The nanobody in this study covered a largely hydrophobic surface on a putative sterol carrier protein from Clostridia. Helices supplied most of that surface, presenting isoleucine, phenylalanine, methionine and leucine side chains with polar residues among them. No binding was measured, and every structure and effect described here came from a model that predicts structures.

Target sequence: MFTLEETVEKLKENISAPPGMEATTATYQFILEGDGGGNYILKFQDGRGSIEQGTAENPDVTITMQVSDFIDLVSGKLNAITAFMTGKLTISGDFNLALKLQSLL

Starting nanobody (VHH): QVQLQESGGGLVQAGGSLRLSCTTSGLTSSIRLMSWFRQAPGEEREFVGAILWSDGWTDYADSVKGRFTISRDNAKNTFYLQMNSLKTEDTAVYYCAAVVRRSRYVPEYDTYWGQGTQVTVSS

In silico complex, binder last:
Amino acid sequence: MFTLEETVEKLKENISAPPGMEATTATYQFILEGDGGGNYILKFQDGRGSIEQGTAENPDVTITMQVSDFIDLVSGKLNAITAFMTGKLTISGDFNLALKLQSLL
Amino acid sequence: QVQLQESGGGLVQAGGSLRLSCTTSGLTSSIRLMSWFRQAPGEEREFVGAILWSDGWTDYADSVKGRFTISRDNAKNTFYLQMNSLKTEDTAVYYCAAVVRRSRYVPEYDTYWGQGTQVTVSS
């Protein structure tokens, strides 16, 4: 199983906008709860993605979930729509951007 | 309130096809996402696919991608799952589900589930 640190490093290596979403400009605030958690900012701009620790001033969407669920989400073990519908993922802000996260990871 | 009723399940041989329907009623204009899930005995409910109502964006589980297709007929308030190239591991109870916006004035959502329809794929 990956740690949060390993998960973030893997994501940094592989973040890119999928085909058809190259013009996406979006800021996702992740609030990761539980042991080893923290706040992370995932940004997409001009077909490029980045992730860094911190709290955004004006995110397009805020996603709250447990660290373990986030690790599963990024590793492909957990689907974003499943996470939302089963209560593992809470959305504040742009609903469509949150659910389309599945395509960005 | 939204009510969901699945139909179209049954017994089919591996390699065959089946089309499931989910008829929606009630406050259907507030639906924002429709999805299909499935559950095999002794397992957790598994995501199959979904469609966003706003623009028709779809997503599918890797295990069904290329074989299953979601579509809708708004005139009939019906949501479909076309299942092709069926495998024995597709055997499960299939559930449709809807995410419904509670009010145009607040961004709160409710999730509604159907009662399920059995799909059995024989070798």
């Amino acid at each position: 199983m990956f740690t949060l640190e390993e998960t973030v490093e893997k994501l940094k290596e592989n973040i890119s906008a999928p085909p058809g979403m190259e013009a996406t400009t979006a800021t996702y605030q992740f609030i990761l709860e539980g042991d080893g958690g923290g706040n992370y900012i995932l940004k997409f701009q001009d077909g490029r993605g980045s992730i860094e620790q911190g709290t955004a001033e004006n995110p397009d969407v805020t996603i709250t979930m447990q660290v373990s669920d986030f690790i599963d989400l990024v590793s492909g073990k957990l689907n974003a729509i499943t996470a939302f519908m089963t209560g593992k993922l809470t959305i504040s802000g742009d609903f469509n951007l949150a659910l389309k996260l599945q395509s960005l990871l | 309130q939204v009510q969901l009723q699945e139909s179209g399940g049954g017994l089919v041989q591996a390699g065959g096809s089946l089309r499931l329907s989910c008829t929606t009623s009630g406050l259907t204009s507030s639906i924002r996402l429709m999805s299909w899930f499935r559950q095999a005995p002794g397992e957790e409910r598994e995501f199959v696919g979904a469609i966003l109502w706003s623009d028709g964006w779809t997503d599918y589980a890797d295990s069904v991608k290329g074989r299953f297709t979601i579509s809708r007929d708004n005139a009939k308030n019906t949501f479909y799952l076309q299942m092709n190239s069926l495998k024995t591991e597709d055997t499960a109870v299939y559930y449709c589900a809807a995410v419904v916006r509670r009010s145009r004035y607040v961004p709160e959502y409710d999730t509604y589930w159907g009662q399920g329809t059995q799909v059995t794929v024989s070798s």

Residues are numbered sequentially along each chain, not by an antibody scheme. At the start, the binder's CDR1 lay against target Phe95 and Leu99, its CDR2 against the stretch from Asn96 to Gln102, and its CDR3 against Phe84, Met85 and Phe95. Aromatic framework residues covered target Asn79, Ile81, Thr82 and Met85. In each round, a script made a substitution in the parent sequence, meaning the best design up to that point.

## Round 1: V99T

V99T, in CDR3, was predicted to leave binding about the same. The binder's Val99 had rested against target Phe84, Met85 and Phe95. Threonine, similar in shape but with a hydroxyl replacing a methyl, kept only Phe84. Binder Leu33 and Leu52 picked up contact with Phe95, which may have compensated. The parent sequence kept valine.

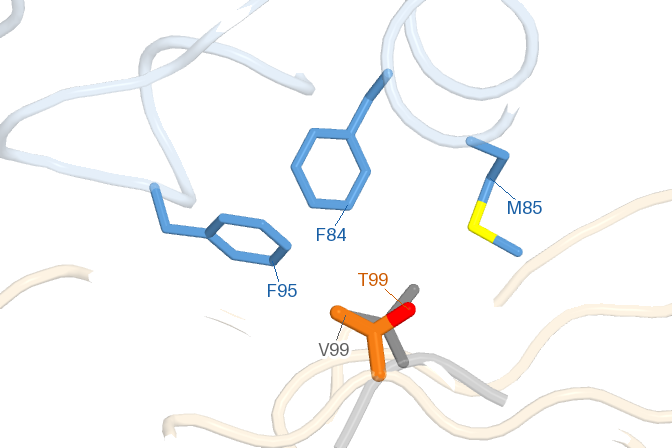
V99T beside target Phe84, Met85 and Phe95, with the old side chain in gray, the new one in orange and target residues in blue. Dashes in these pictures mark polar contacts in a single prediction; the text follows the consensus of the predictions, so the two can differ.

## Round 2: D59E

The CDR2 substitution D59E was computed to be neutral and was not kept. Binder Asp59 lay against target Gln102, and so did the glutamate. With the same charge and the same partner, the extra methylene apparently had little to offer.

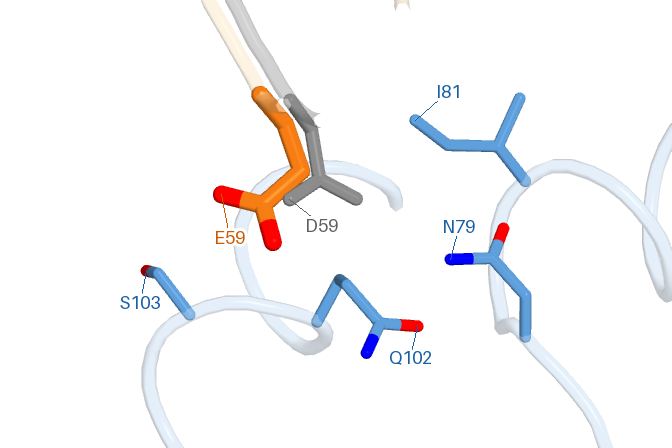
D59E with target Asn79, Ile81, Gln102 and Ser103.

## Round 3: Y109F

With Y109F in CDR3, the nanobody was predicted to bind about as well as before. Either ring sat against target Phe84 and Phe95, suggesting that the tyrosine hydroxyl added little in this design. Tyr109 stayed in the parent sequence.

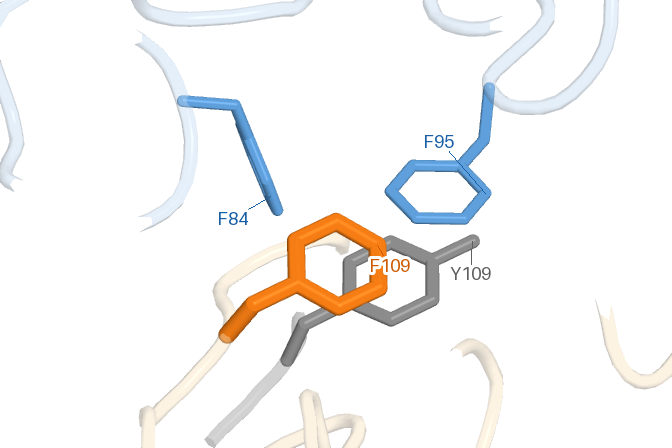
Y109F next to target Phe84 and Phe95.

## Round 4: L52F

Predicted binding hardly moved with L52F, in CDR2, and the substitution was set aside. Binder Leu52 touched target Asn96 and Lys100, and the larger phenylalanine also reached Ile81, Phe95 and Leu99. Meanwhile, binder Leu33 and Trp57 both lost Leu99, with Leu33 meeting Phe95 instead. The ring seems to have redistributed the packing without improving it.

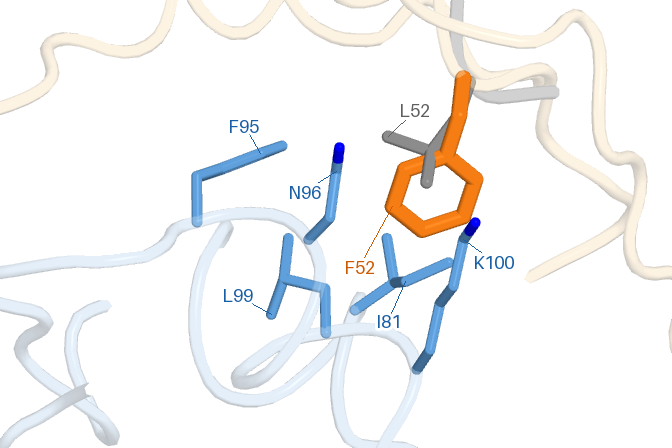
L52F among target Ile81, Phe95, Asn96, Leu99 and Lys100.

## Round 5: L33Y

L33Y, in CDR1, was computed to be strongly unfavorable and was discarded. Binder Leu33 had leaned on target Leu99, and tyrosine added Ile81 and Phe95. Elsewhere, binder Asp59 gained a hydrogen bond to target Gln102, binder Pro107 met target Gly93, and binder Tyr109 hydrogen-bonded to that glycine's backbone. Only the contact between binder Leu52 and target Lys100 disappeared.

These changes do not explain the result. The bulky, partly polar ring may have been hard to accommodate, a cost that a list of neighbors would not reveal.

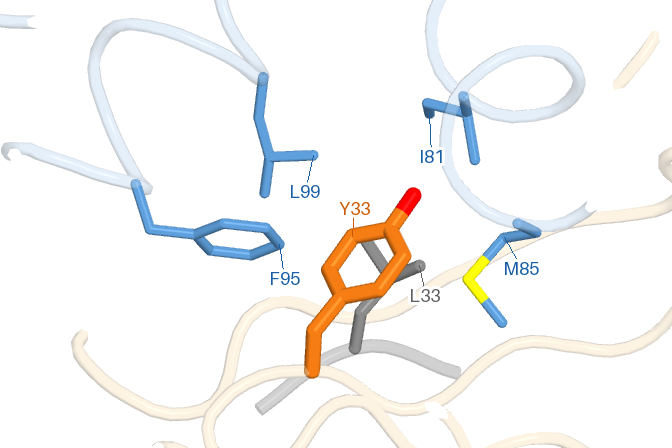
L33Y with target Ile81, Met85, Phe95 and Leu99.

## Round 6: S54Y

The CDR2 substitution S54Y was predicted neither to strengthen nor to weaken binding appreciably. Binder Ser54 had made a hydrogen bond to target Asn96, whereas tyrosine simply lay against that residue. Binder Leu52 also took over target Leu99 from Trp57. The exchanges appeared roughly even, and serine was retained.

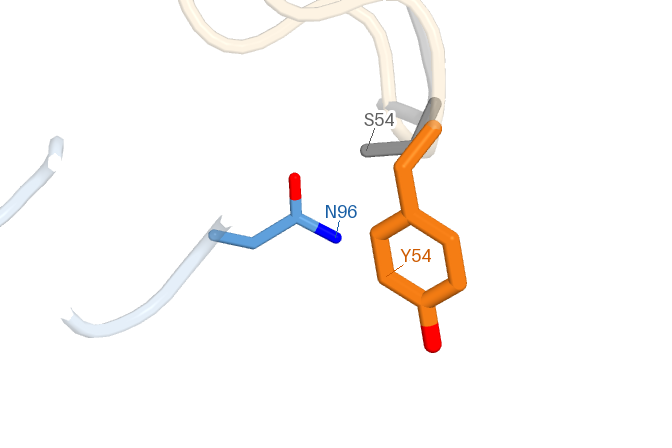
S54Y beside target Asn96.

## Round 7: S54R

S54R was computed to make little difference, so the parent sequence stood. Arginine gave up the hydrogen bond to target Asn96 and found no lasting partner, while binder Leu52 gained contact with target Leu99. Together with the previous round, this suggested that the serine's hydrogen bond was dispensable, as can happen when water offers a similar interaction.

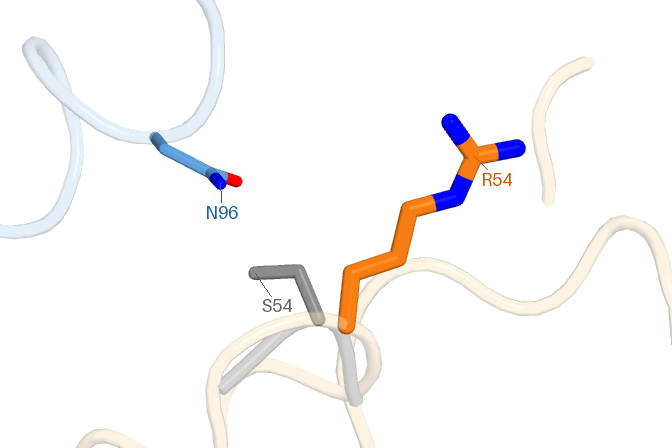
S54R shown with target Asn96.

## Round 8: L52S

L52S, in CDR2, was predicted to strengthen binding and became part of the parent sequence. Leucine's contacts with target Asn96 and Lys100 vanished, and serine only grazed Leu99. Target Lys100 also lost its salt bridge with binder Asp55 and its contact with Trp57, and binder Val99 left target Met85.

In return, binder Leu33 met target Phe95, and binder Pro107 settled against target Gly93, forming a hydrogen bond between the backbones. A smaller side chain in CDR2 may have let CDR3 sit more closely against the target's loop. Salt bridges near solvent often contribute little, which could be why this one was expendable.

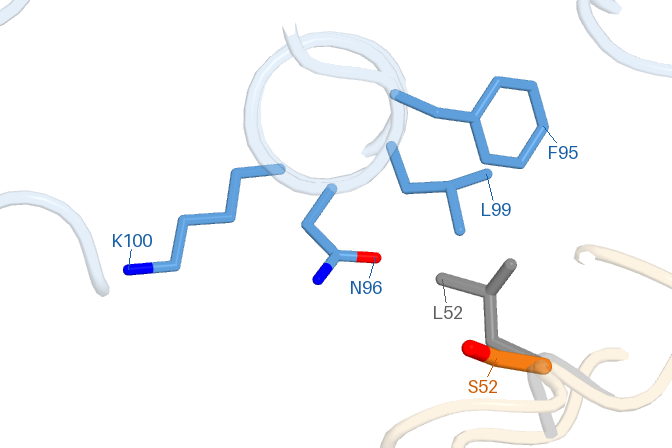
L52S with target Phe95, Asn96, Leu99 and Lys100.

## Round 9: S35H

With S35H added in CDR1, the nanobody was predicted to bind far worse, and the substitution was dropped. Binder Ser35 had made only slight contact with target Met85. The histidine variant could not be placed reliably on the target, so its contacts could not be read. One plausible reason is that an imidazole ring needed more room than existed beside the methionine.

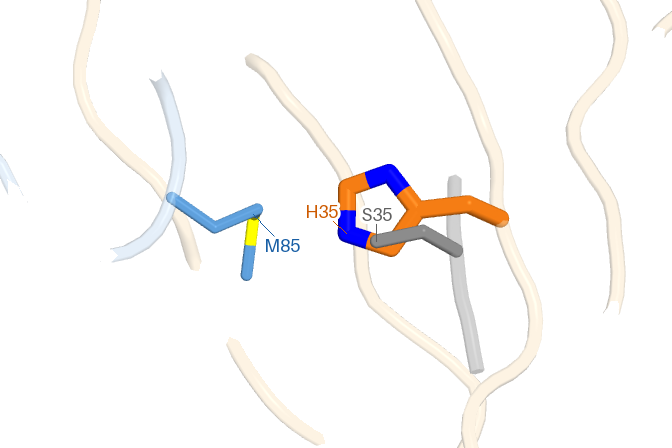
S35H shown with target Met85.

## Round 10: T111G

The CDR3 substitution T111G was computed to be favorable and was carried forward alongside L52S. In the parent sequence, Thr111 had pressed against target Phe84 and Met85. Glycine scarcely reached either, but binder Tyr109 gained contact with Phe84. Removing the branched side chain may have made room for these aromatic rings to meet, or glycine's flexible backbone may have eased the loop into place.

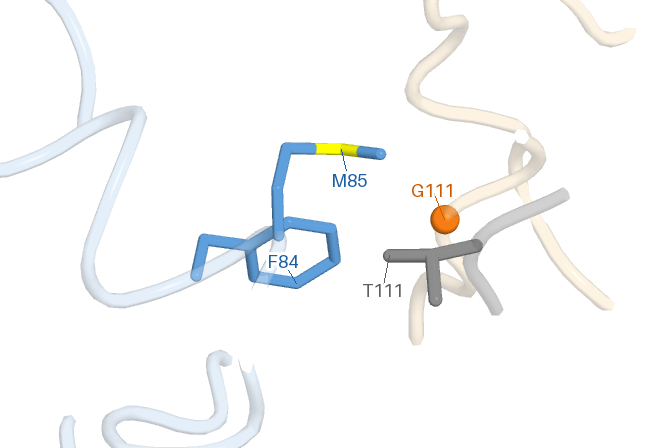
T111G beside target Phe84 and Met85.

## Round 11: V99T

Tried again with L52S+T111G in place, V99T left predicted binding essentially unchanged. This time threonine preserved valine's contacts with target Phe84 and Phe95, although binder Tyr109 lost a hydrogen bond to the Phe95 backbone. In both backgrounds, a small branched side chain seemed sufficient here. The parent sequence kept Val99.

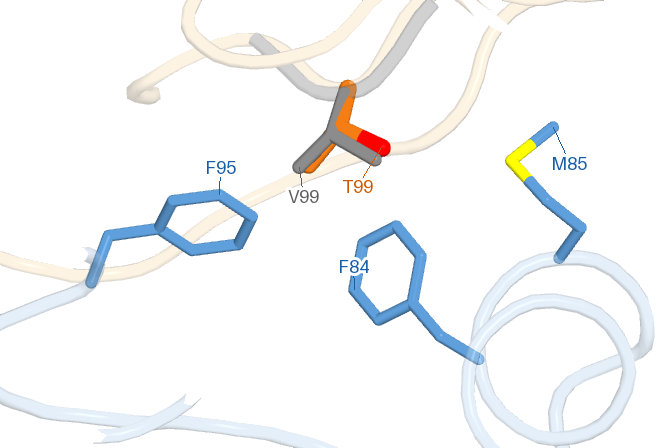
V99T with target Phe84, Met85 and Phe95.

## Round 12: E108H

E108H, in CDR3, was computed to be neutral and was not adopted. Glutamate and histidine each just brushed target Ile91 and Ser92, which lie in a strand. So marginal a contact probably placed few demands on the side chain's charge or shape.

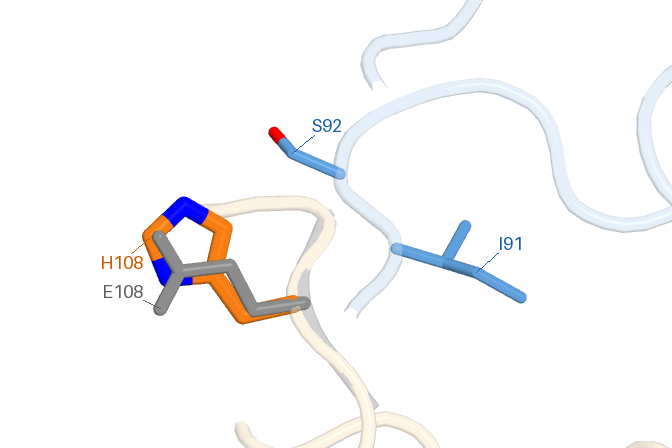
E108H near target Ile91 and Ser92.

## Round 13: Y109R

Y109R was predicted to weaken binding greatly and was rejected. By this stage, binder Tyr109 nestled against target Phe84, Ile91 and Phe95 and hydrogen-bonded to the backbones of Gly93 and Phe95. Arginine retained only a glancing contact with Phe84, and the nanobody shifted on the target. Binder Leu33 lost Phe95, and Pro107 lost both its packing and its hydrogen bond with Gly93. A flexible, charged side chain was probably a poor substitute for a flat ring among these hydrophobic residues.

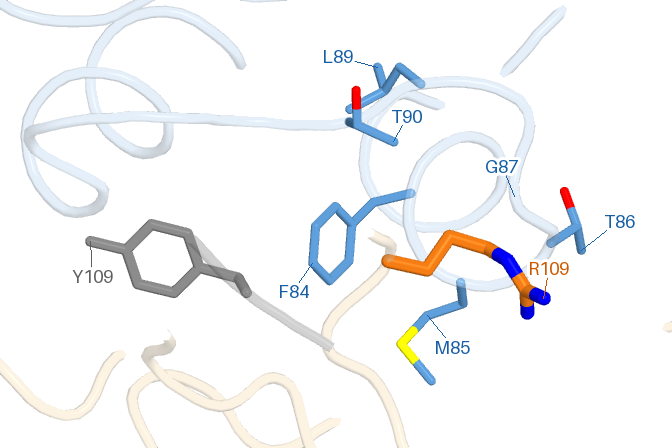
Y109R, with the old binder laid onto the new pose, near target Phe84, Met85, Thr86, Gly87, Leu89 and Thr90.

## Round 14: Y109S

The nanobody carrying Y109S was predicted to bind much worse, so tyrosine stayed. Serine hardly reached target Phe84 and Phe95 and did not reproduce tyrosine's hydrogen bonds. Binder Leu33 again lost Phe95, and the backbone hydrogen bond between binder Pro107 and target Gly93 broke. Since phenylalanine had been tolerated, the ring looked like the essential feature, although that comparison came from an earlier parent sequence.

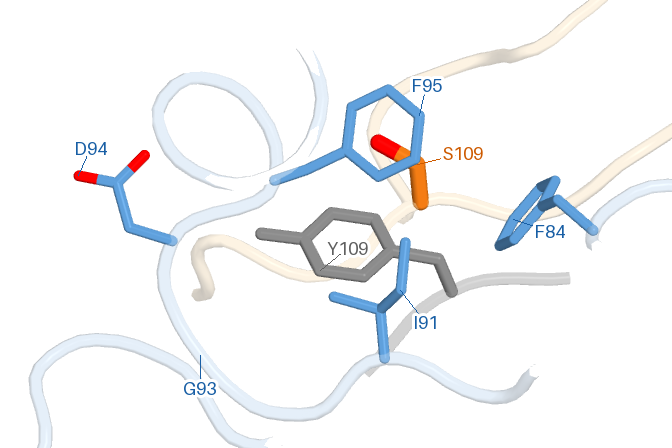
Y109S with target Phe84, Ile91, Gly93, Asp94 and Phe95.

## Round 15: S54A

No appreciable change in binding was predicted for S54A, in CDR2, and it was not retained. Binder Ser54 by now only skimmed target Asn96, and alanine did likewise. Like tyrosine and arginine before it, alanine suggested that little depended on this side chain.

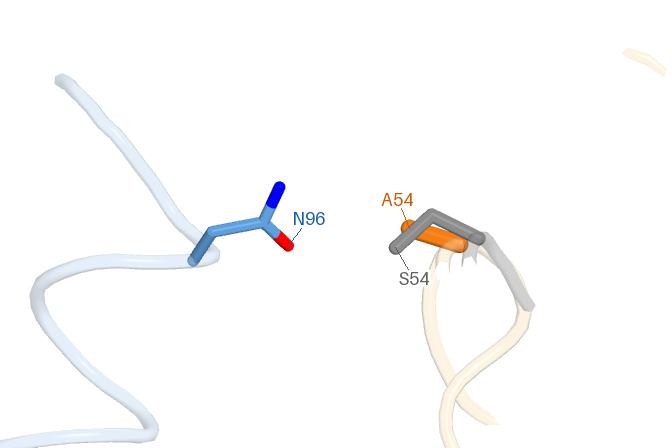
S54A beside target Asn96.

## Round 16: S52G

S52G, in CDR2, was computed to be neither favorable nor unfavorable, and the parent sequence kept Ser52. Serine's faint contact with target Leu99 disappeared, while binder Asp59 gained a hydrogen bond to target Gln102. This implied that the earlier benefit of L52S came more from removing leucine than from adding a hydroxyl.

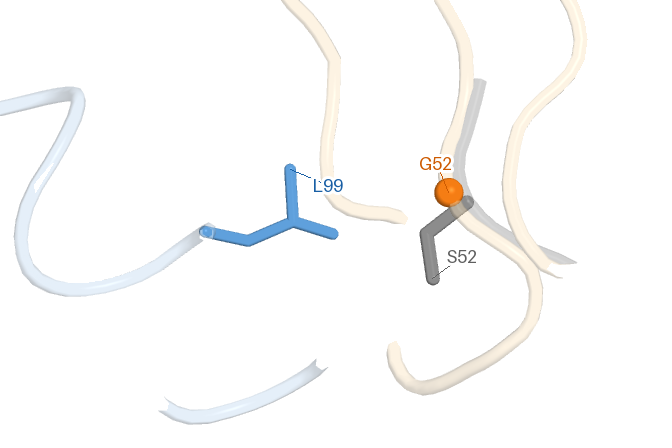
S52G shown with target Leu99.

## The resulting design

The best design carried L52S+T111G. It was predicted to bind far better than the starting nanobody, and its interface was modelled with confidence.

Final sequence: QVQLQESGGGLVQAGGSLRLSCTTSGLTSSIRLMSWFRQAPGEEREFVGAISWSDGWTDYADSVKGRFTISRDNAKNTFYLQMNSLKTEDTAVYYCAAVVRRSRYVPEYDGYWGQGTQVTVSS

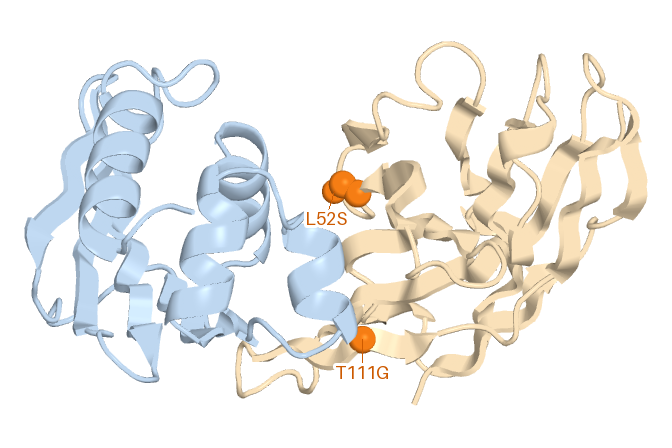
The whole final complex, with the target in pale blue, the binder in pale orange and the L52S+T111G substitutions as orange spheres.

The predictions favored a binder that covered the target's hydrophobic helices and brought CDR3 against the loop at Gly93. The clearest requirement was an aromatic ring at binder position 109, where tyrosine joined target Phe84, Ile91 and Phe95 and hydrogen-bonded to the target backbone, with binder Pro107 securing Gly93 nearby. Binder Leu33 spanned target Ile81, Phe95 and Leu99, and either valine or threonine served at position 99 against Phe84 and Phe95.

The remaining contacts were never varied, so their preferences stayed untested. The framework aromatics Phe37, Phe47 and Trp113, with CDR3 Ala97, together covered target Asn79, Ile81, Thr82 and Met85. Binder Arg32 lay on target Phe95, and binder Trp57 on Leu99.

Around this core, the predictions favored small binder residues: serine or glycine at 52, glycine at 111 and the original serine at 35. Positions 54, 59 and 108 were indifferent to the substitutions tried, and the salt bridge to target Lys100 was not needed. The changes to avoid were tyrosine at 33, histidine at 35, and a charged or small polar residue in place of the ring at 109. Predicted binding improved when that ring was preserved and side chains at 52 and 111 were trimmed, probably because the rest of the interface could then settle into place.